The starting design is an antibody Fv modelled against the helices of a DUF86 domain-containing protein from Actinomycetota.

Target: MTRDESLRLHGILDAVAAIRTYLARGELSDDLVFDAVCMRFVEIGEAVKDLPSHLRDSEPDLPWSTITGLRDRLAHRYFDTSREVIAATAGQDLSDLEAAATRMLDRLQVPD

Starting design: VH: QVQLQESGPGLVKPSQTLSLTCSFSGFSLSNSLYGVGWIRQPSGKGLEWLAYISSMGSAYYNPSLKSRLTISKDTSKNQVSLKITSVTAADTAVYFCARNYFEIFDYWGQGTLVTVSS VL: DIQMTQSTSSLSASVGDRVTITCRASQRIYNILAWYQQKPGKAVKLLIYYADILQSGVPSRFSGSGSGTDYTLTISSLQQEDFATYFCQQGMAHRYTFGQGTKLEIK

The predicted pose of the binder on its target:
Amino acid sequence: MTRDESLRLHGILDAVAAIRTYLARGELSDDLVFDAVCMRFVEIGEAVKDLPSHLRDSEPDLPWSTITGLRDRLAHRYFDTSREVIAATAGQDLSDLEAAATRMLDRLQVPD
Amino acid sequence: QVQLQESGPGLVKPSQTLSLTCSFSGFSLSNSLYGVGWIRQPSGKGLEWLAYISSMGSAYYNPSLKSRLTISKDTSKNQVSLKITSVTAADTAVYFCARNYFEIFDYWGQGTLVTVSS
Amino acid sequence: DIQMTQSTSSLSASVGDRVTITCRASQRIYNILAWYQQKPGKAVKLLIYYADILQSGVPSRFSGSGSGTDYTLTISSLQQEDFATYFCQQGMAHRYTFGQGTKLEIK
């Protein structure tokens, strides 16, 4: 349903904004901040999986499998990769997802 | 201490390419959450974002100007450069570089005036 | 692109006044909103980010509020050094747009 798709897309945008707020207020070296960010990555991954495939297919250049695995990428840090390096890569993917979600909302023609 | 400083030609003739350099200290564009953006302000007017480059090397441009803009970084020199091709009098402005952290420009340079005049 | 509108281009106020400056986005921006202060000949200074978080070193008389499309900057007791131009900025989708600015002048 177009309304359900819109709610999922707004939920993705809310989760991205929450991650930005956590990183503005704390550092990833703080385990509470790290766990909060990882929880939002789980939520984003689940929301992306729940999107109808035609919406994901409308944005073929996004790394959809990488986006669904963001939590695991951030948690897998003890082989020469710092939390900050992983977060920088994830942050770029989240910003690209934000732009794609905004385009999807525009194509659905659902009022904000 | 985070500091950014713009450098540029001061005066450029119409149709030429404007080249600007941002030199910064107190942070790195090597695998970090930071980026550098360029913003300009014509005399007596508002701020207009031009371009942004991330620490991962991804470049983003104001779509109304994208065909004329090129942003690049030299991570080892802590520098970011902007080129604007085919300048006109409308490109006369103070040009700022600023550090970006998650879509917010938290530290700005003092700005450099560029005048496009025959 | 998302337009940011500051409906008031200039305000006159006295030291000690409470001042509110508003900013409206053309669509939801999910609190990705900053407020900046600009004085002639000075670097632009970040005051508030993510709608309501005070930047380090900014006096507590500055505060931000709002959500959705409507955001405000409040100065609770205006000081001599607060006379400046104030801009809002949104940062959705790697596309940054600024409000037109509100100049705060001495009455």

All structures and binding effects here are computed rather than measured. Numbering is sequential along each chain. Binder residues carry VH or VL, and unprefixed residues are the target's.

CDR-H3 sits against R20, L23 and S95, while CDR-H2 hydrogen-bonds to Q92 and D96. CDR-L1 meets H10, L13 and D14, CDR-L2 lies along the stretch from R20 to R25, and CDR-L3 along that from S95 to A99. Each variant is made from the best design so far, called the parent.

## Variant 1

VH S54N replaces a hydrogen-bond partner of Q92, and VL I53T a side chain resting on R25. The resulting Fv is predicted to bind far more loosely than the parent. No reliable pose emerges, so new contacts are unknown, but polar threonine may suit the arginine's hydrocarbon stem poorly.

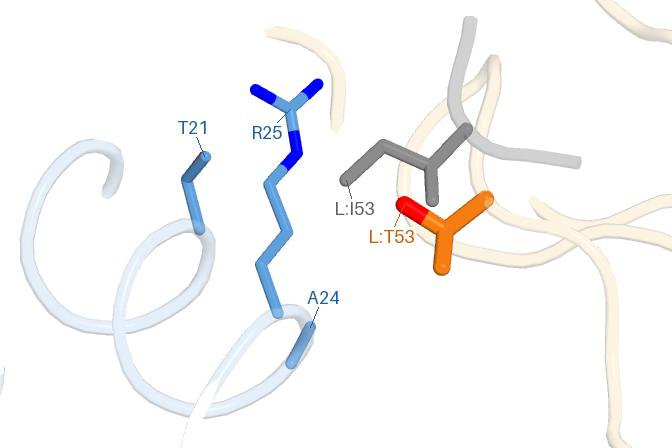
VL I53T beside T21, A24 and R25, with the old side chain gray, the new one orange and target residues blue. The close-ups each come from a single predicted structure, whose polar contacts are dashed; the discussion ignores those that don't recur across predictions.

## Variant 2

VH S58Q and VH F102W alter a hydrogen bond to Q92 and packing against R20, L23 and G91. VL Y30L and VL A93K alter contacts with H10, L13 and D14, and with E98 and A99. Together they make predicted binding much weaker. The pose is uncertain, though three larger side chains could crowd the interface.

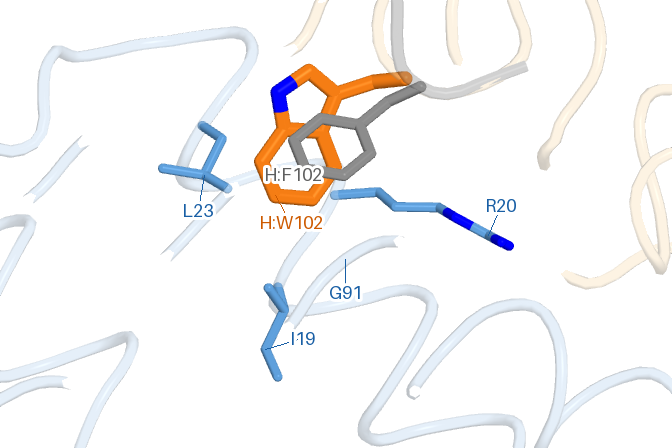
VH F102W near R20, L23 and G91, overlaid on the parent's pose.

## Variant 3

VL Y30F removes the hydroxyl from the tyrosine that hydrogen-bonds to H10, and VL A93Y enlarges the alanine against A99. I read the prediction as a large loss for binding. Without a dependable structure, a missing hydrogen bond and an oversized ring are both plausible causes.

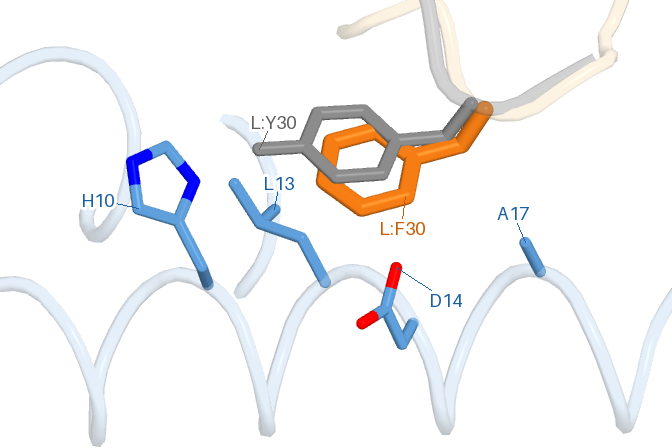
VL Y30F near H10, L13 and D14, overlaid on the parent's pose.

## Variant 4

VL Y30I takes away the ring lying on L13 and D14, while VL I53F adds a ring where isoleucine meets R25. With both in place, the Fv is predicted to fall far short of the parent. Its placement is unresolved, but isoleucine cannot offer H10 a side-chain hydrogen bond, which may matter.

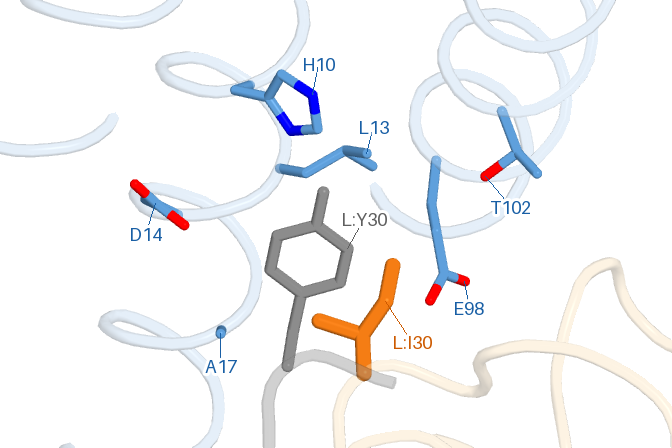
VL Y30I with H10, L13, D14 and A17.

## Variant 5

VL Q27N shortens a residue that grazes T102, and VL Y50E replaces a ring covering R20, T21 and A24. This pair yields a much looser binder in the model, with no trustworthy pose. A negative charge near R20 looks attractive, but may not repay the loss of broad aromatic packing.

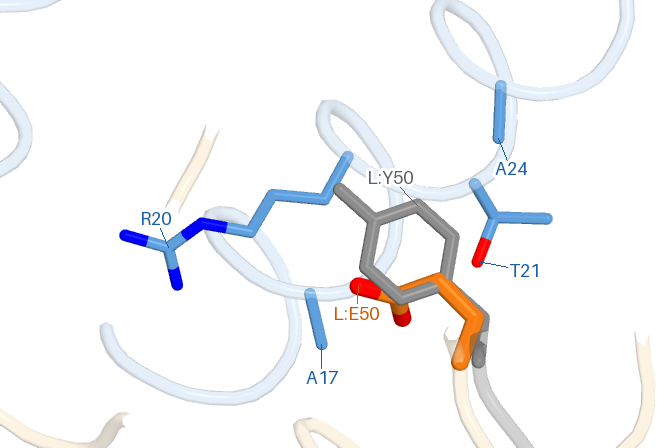
VL Y50E with R20, T21 and A24.

## Variant 6

VH N31T changes a residue with no stable target contact, and VH Y101F changes the tyrosine bonded to the L23 backbone. They make computed binding far weaker. The complex is poorly defined, but I suspect the missing hydroxyl, since a phenyl ring cannot supply that hydrogen bond.

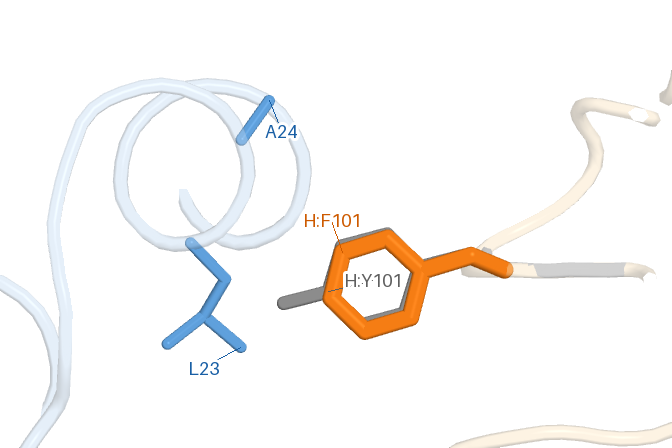
VH Y101F near L23 and A24, overlaid on the parent's pose.

## Variant 7

VH N31F accompanies VL R28G, VL Y50W and VL M92K. The old VL residues respectively form a salt bridge with D14, cover R20, T21 and A24, and lean on E98. As I see it, the set is a large predicted loss. No clear pose separates the causes, although glycine cannot keep the salt bridge.

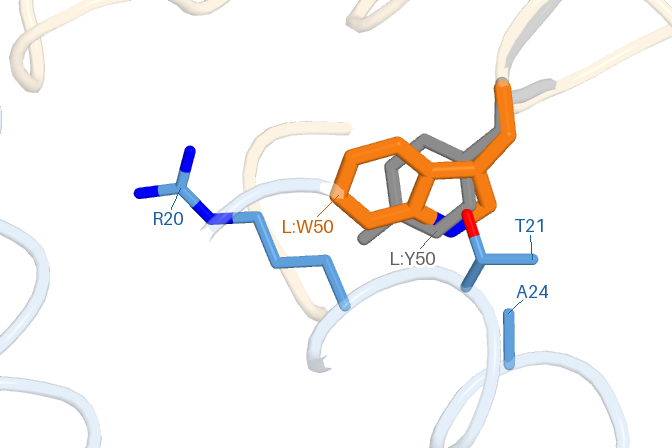
VL Y50W near R20, T21 and A24, overlaid on the parent's pose.

## Variant 8

VH F102W and VL Y50Q change two rings that both lie against R20. With these in place, the Fv is expected to underperform the parent badly. The model cannot place it firmly, perhaps because enlarging one ring and removing the other spoils the fit around R20.

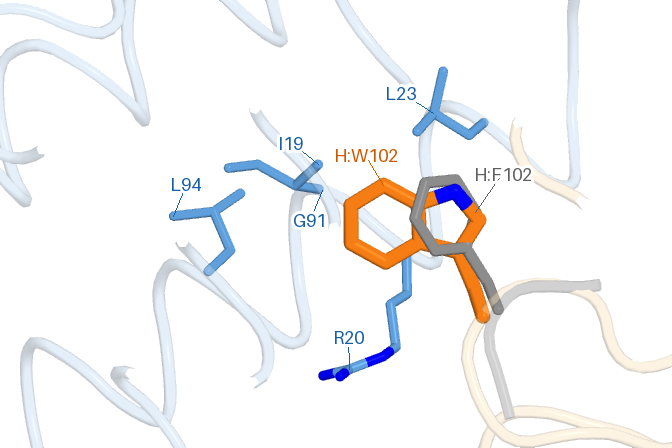
VH F102W with I19, R20, L23 and G91.

## Variant 9

VH N31Y and VH S55G change residues without lasting contacts, while VH S54G and VL Y30W replace the hydrogen-bond partners of Q92 and H10. The result is a far looser predicted binder whose pose is unsettled. Tryptophan may fit poorly, and adjacent glycines may make CDR-H2 too flexible.

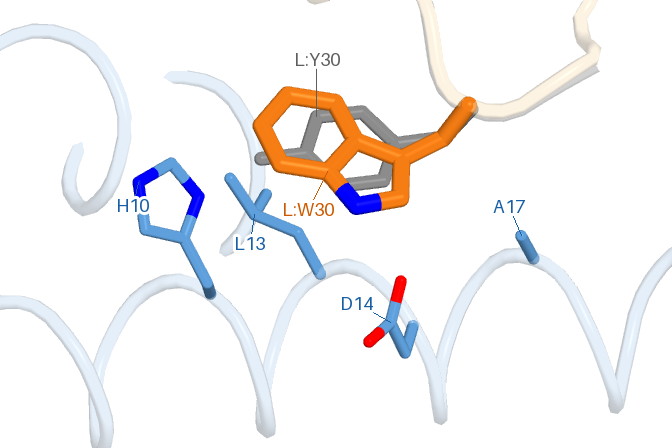
VL Y30W near H10, L13 and D14, overlaid on the parent's pose.

## Variant 10

VH M56S shortens the side chain against Q92, and VL I53L moves the branch point of the one against R25. The pair makes modelled binding much weaker. There are no reliable contacts to explain so large a drop.

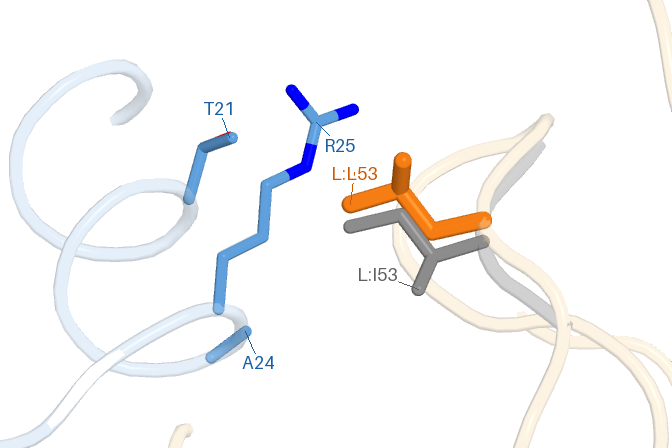
VL I53L near T21, A24 and R25, overlaid on the parent's pose.

## Variant 11

VH N31T, VH M56S and VH Y101F recur, the latter two at contacts with Q92 and L23. They join VH E103G, which removes a salt bridge to R20 and a hydrogen bond to S95. To my eye, the computed result is a heavy loss. No convincing pose remains, plausibly because CDR-H3 gives up its polar anchors.

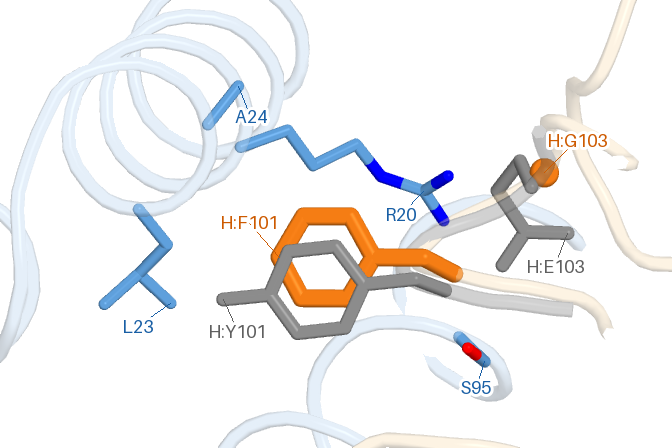
VH E103G and VH Y101F with R20, L23, A24 and S95.

## Variant 12

VH M56N and VH Y60H alter packing on Q92 and a hydrogen bond to D96. VL Q27N and VL M92K alter a glancing contact with T102 and packing on E98. So equipped, the Fv is predicted to trail the parent widely. Its position is doubtful, but histidine may be too short to reach D96.

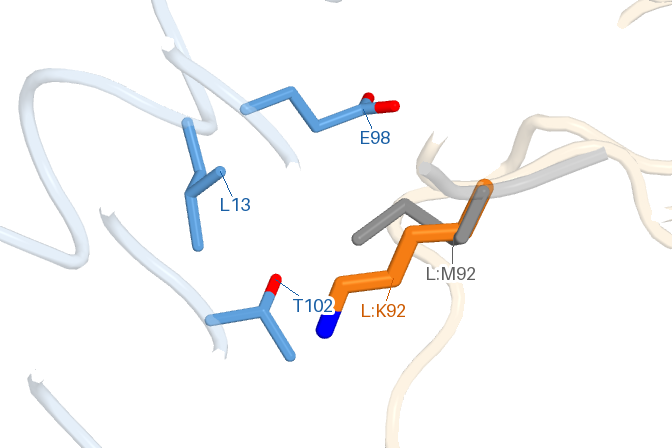
VL M92K near L13, E98 and T102, overlaid on the parent's pose.

## Variant 13

VH S58T adds a methyl group to a partner of Q92, and VH E103Q neutralizes the glutamate that engages R20 and S95. This combination is computed to bind far less tightly. The geometry is uncertain, but glutamine keeps roughly the same shape, which suggests that the charge matters.

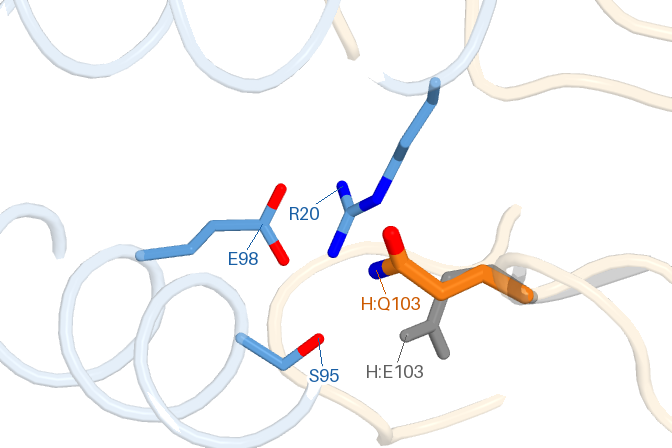
VH E103Q near R20, S95 and E98, overlaid on the parent's pose.

## Variant 14

VL Y30K replaces the ring contacting H10, L13 and D14, and VL G91T adds a side chain where glycine skims E98. They make predicted binding much weaker and leave no credible pose. Lysine may cover the helix poorly, or threonine may strain CDR-L3.

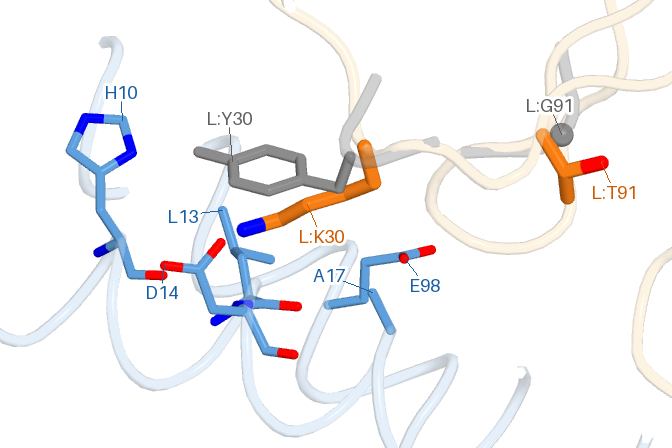
VL Y30K and VL G91T near H10, L13, D14 and E98, overlaid on the parent's pose.

## Variant 15

VH F102L replaces the ring against R20, L23 and G91, and VL Y49L a framework tyrosine that touches A24 and bonds to its backbone. VH S54G and VL I53V trim the partners of Q92 and R25. I read this prediction as a large gain, and the variant becomes the parent.

VH L102 packs against R20, L23 and now A24, while VL L49 and VL V53 keep their packing on A24 and R25. The hydrogen bonds from VH position 54 and VL position 49 disappear, and VL H94 switches its bond from D96 to S95. The smaller leucines may let the Fv settle better around A24, though no substitution is isolated.

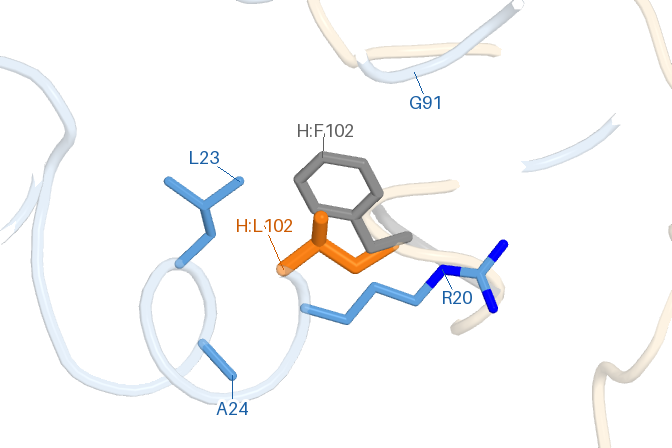
VH F102L with R20, L23, A24 and G91.

## Variant 16

VH G54S and VL V53I restore two starting residues, where glycine has no steady contact and valine rests on R25. With both in place, the Fv is predicted to outperform the parent, and it is carried forward. VH S54 regains its hydrogen bond to Q92, and VL I53 still meets R25. The bond, the extra carbon or both may account for the gain.

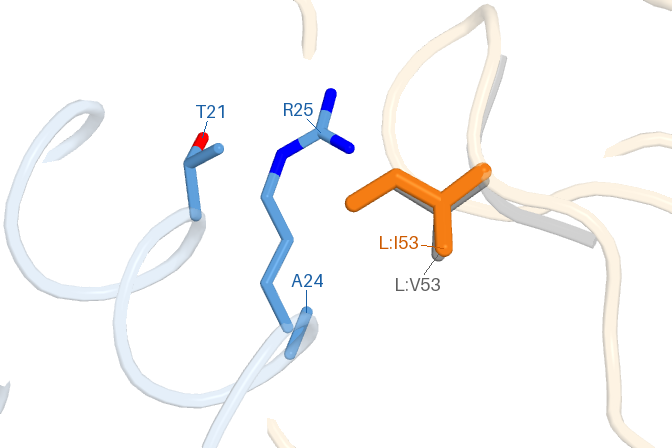
VL V53I with T21, A24 and R25.

## Variant 17

VH N31T changes a residue that now packs on V85, and VH M56S one that only brushes A88, T89 and Q92. VL I32T alters faint contacts with R20 and E98, and VL I53L the packing on R25. The resulting Fv is a looser predicted binder than the parent.

VH S56 gains a hydrogen bond to Q92, VL T32 grazes only E98, and VL L53 stays on R25. However, VH T31 leaves V85 and VL D52 loses its salt bridge to R25, which may outweigh the new bond.

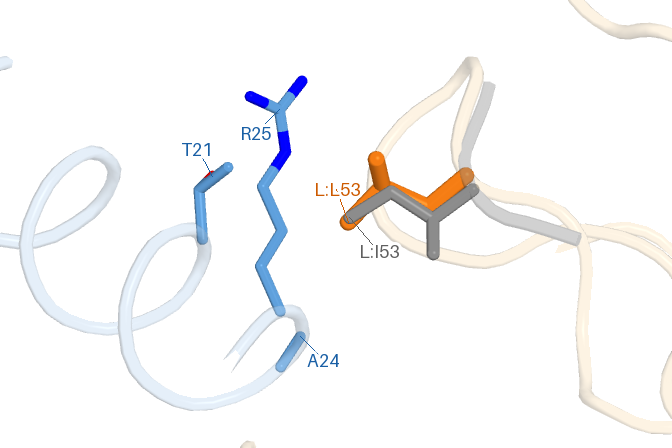
VL I53L with T21, A24 and R25.

## Variant 18

VH N31Q alters the V85 contact, and VH Y60F the tyrosine bonded to Q92 and D96. VL Y30L replaces the partner of H10, L13 and D14, and VL L49E a leucine just reaching A24. Together they make predicted binding far weaker. No firm pose results, but losing two hydrogen-bonding tyrosines is a likely contributor.

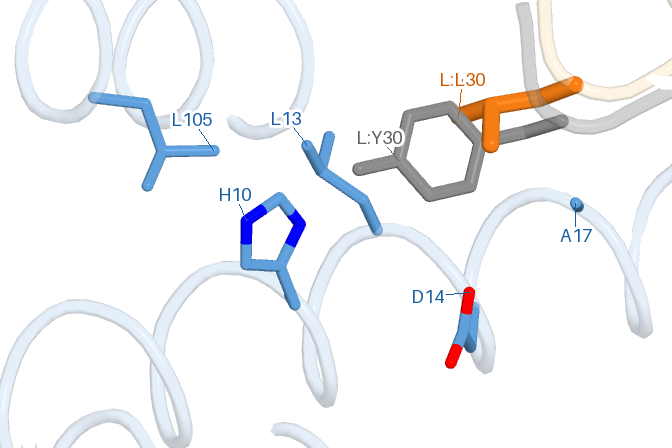
VL Y30L with H10, L13, D14 and A17.

## What the predictions favor

The best design is variant 16: VH: QVQLQESGPGLVKPSQTLSLTCSFSGFSLSNSLYGVGWIRQPSGKGLEWLAYISSMGSAYYNPSLKSRLTISKDTSKNQVSLKITSVTAADTAVYFCARNYLEIFDYWGQGTLVTVSS VL: DIQMTQSTSSLSASVGDRVTITCRASQRIYNILAWYQQKPGKAVKLLILYADILQSGVPSRFSGSGSGTDYTLTISSLQQEDFATYFCQQGMAHRYTFGQGTKLEIK

It differs from the start only by VH F102L and VL Y49L and is predicted to bind far better, with moderate confidence in the modelled interface.

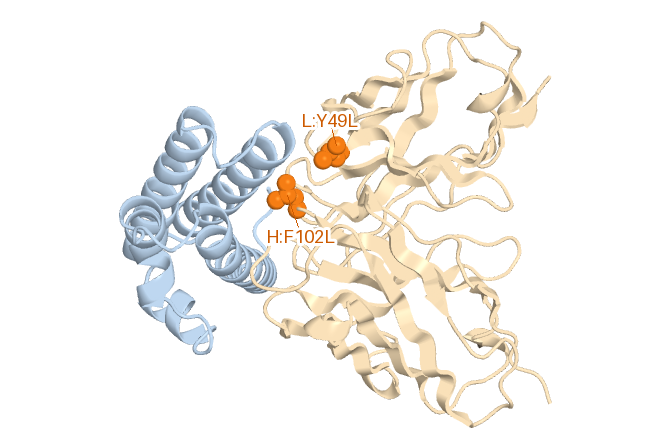
The final complex, with the target pale blue, the binder pale orange and side chains that differ from the start as orange spheres.

Around R20, L23 and A24, the predictions favor leucines at VH 102 and VL 49 over the original aromatic pair. They retain charged partners for the target's charges: VH E103 for R20, VL D52 for R25, and VL R28 for D14 and D112.

Tyrosine appears to suit VL 30, VH 60 and VH 101, which hydrogen-bond to H10, to Q92 and D96, and to the L23 backbone, as well as VL 50, which packs on R20. Serine at VH 54 and isoleucine at VL 53 are preferred together over glycine and valine. VH N31 rests on V85, while VL M92, VL A93 and VL H94 cover S95, E98 and A99.

The predictions disfavor variants that remove those charges or tyrosines, put tryptophan at VH 102, or enlarge VL A93. Because every variant combines substitutions, each single-position preference remains an inference.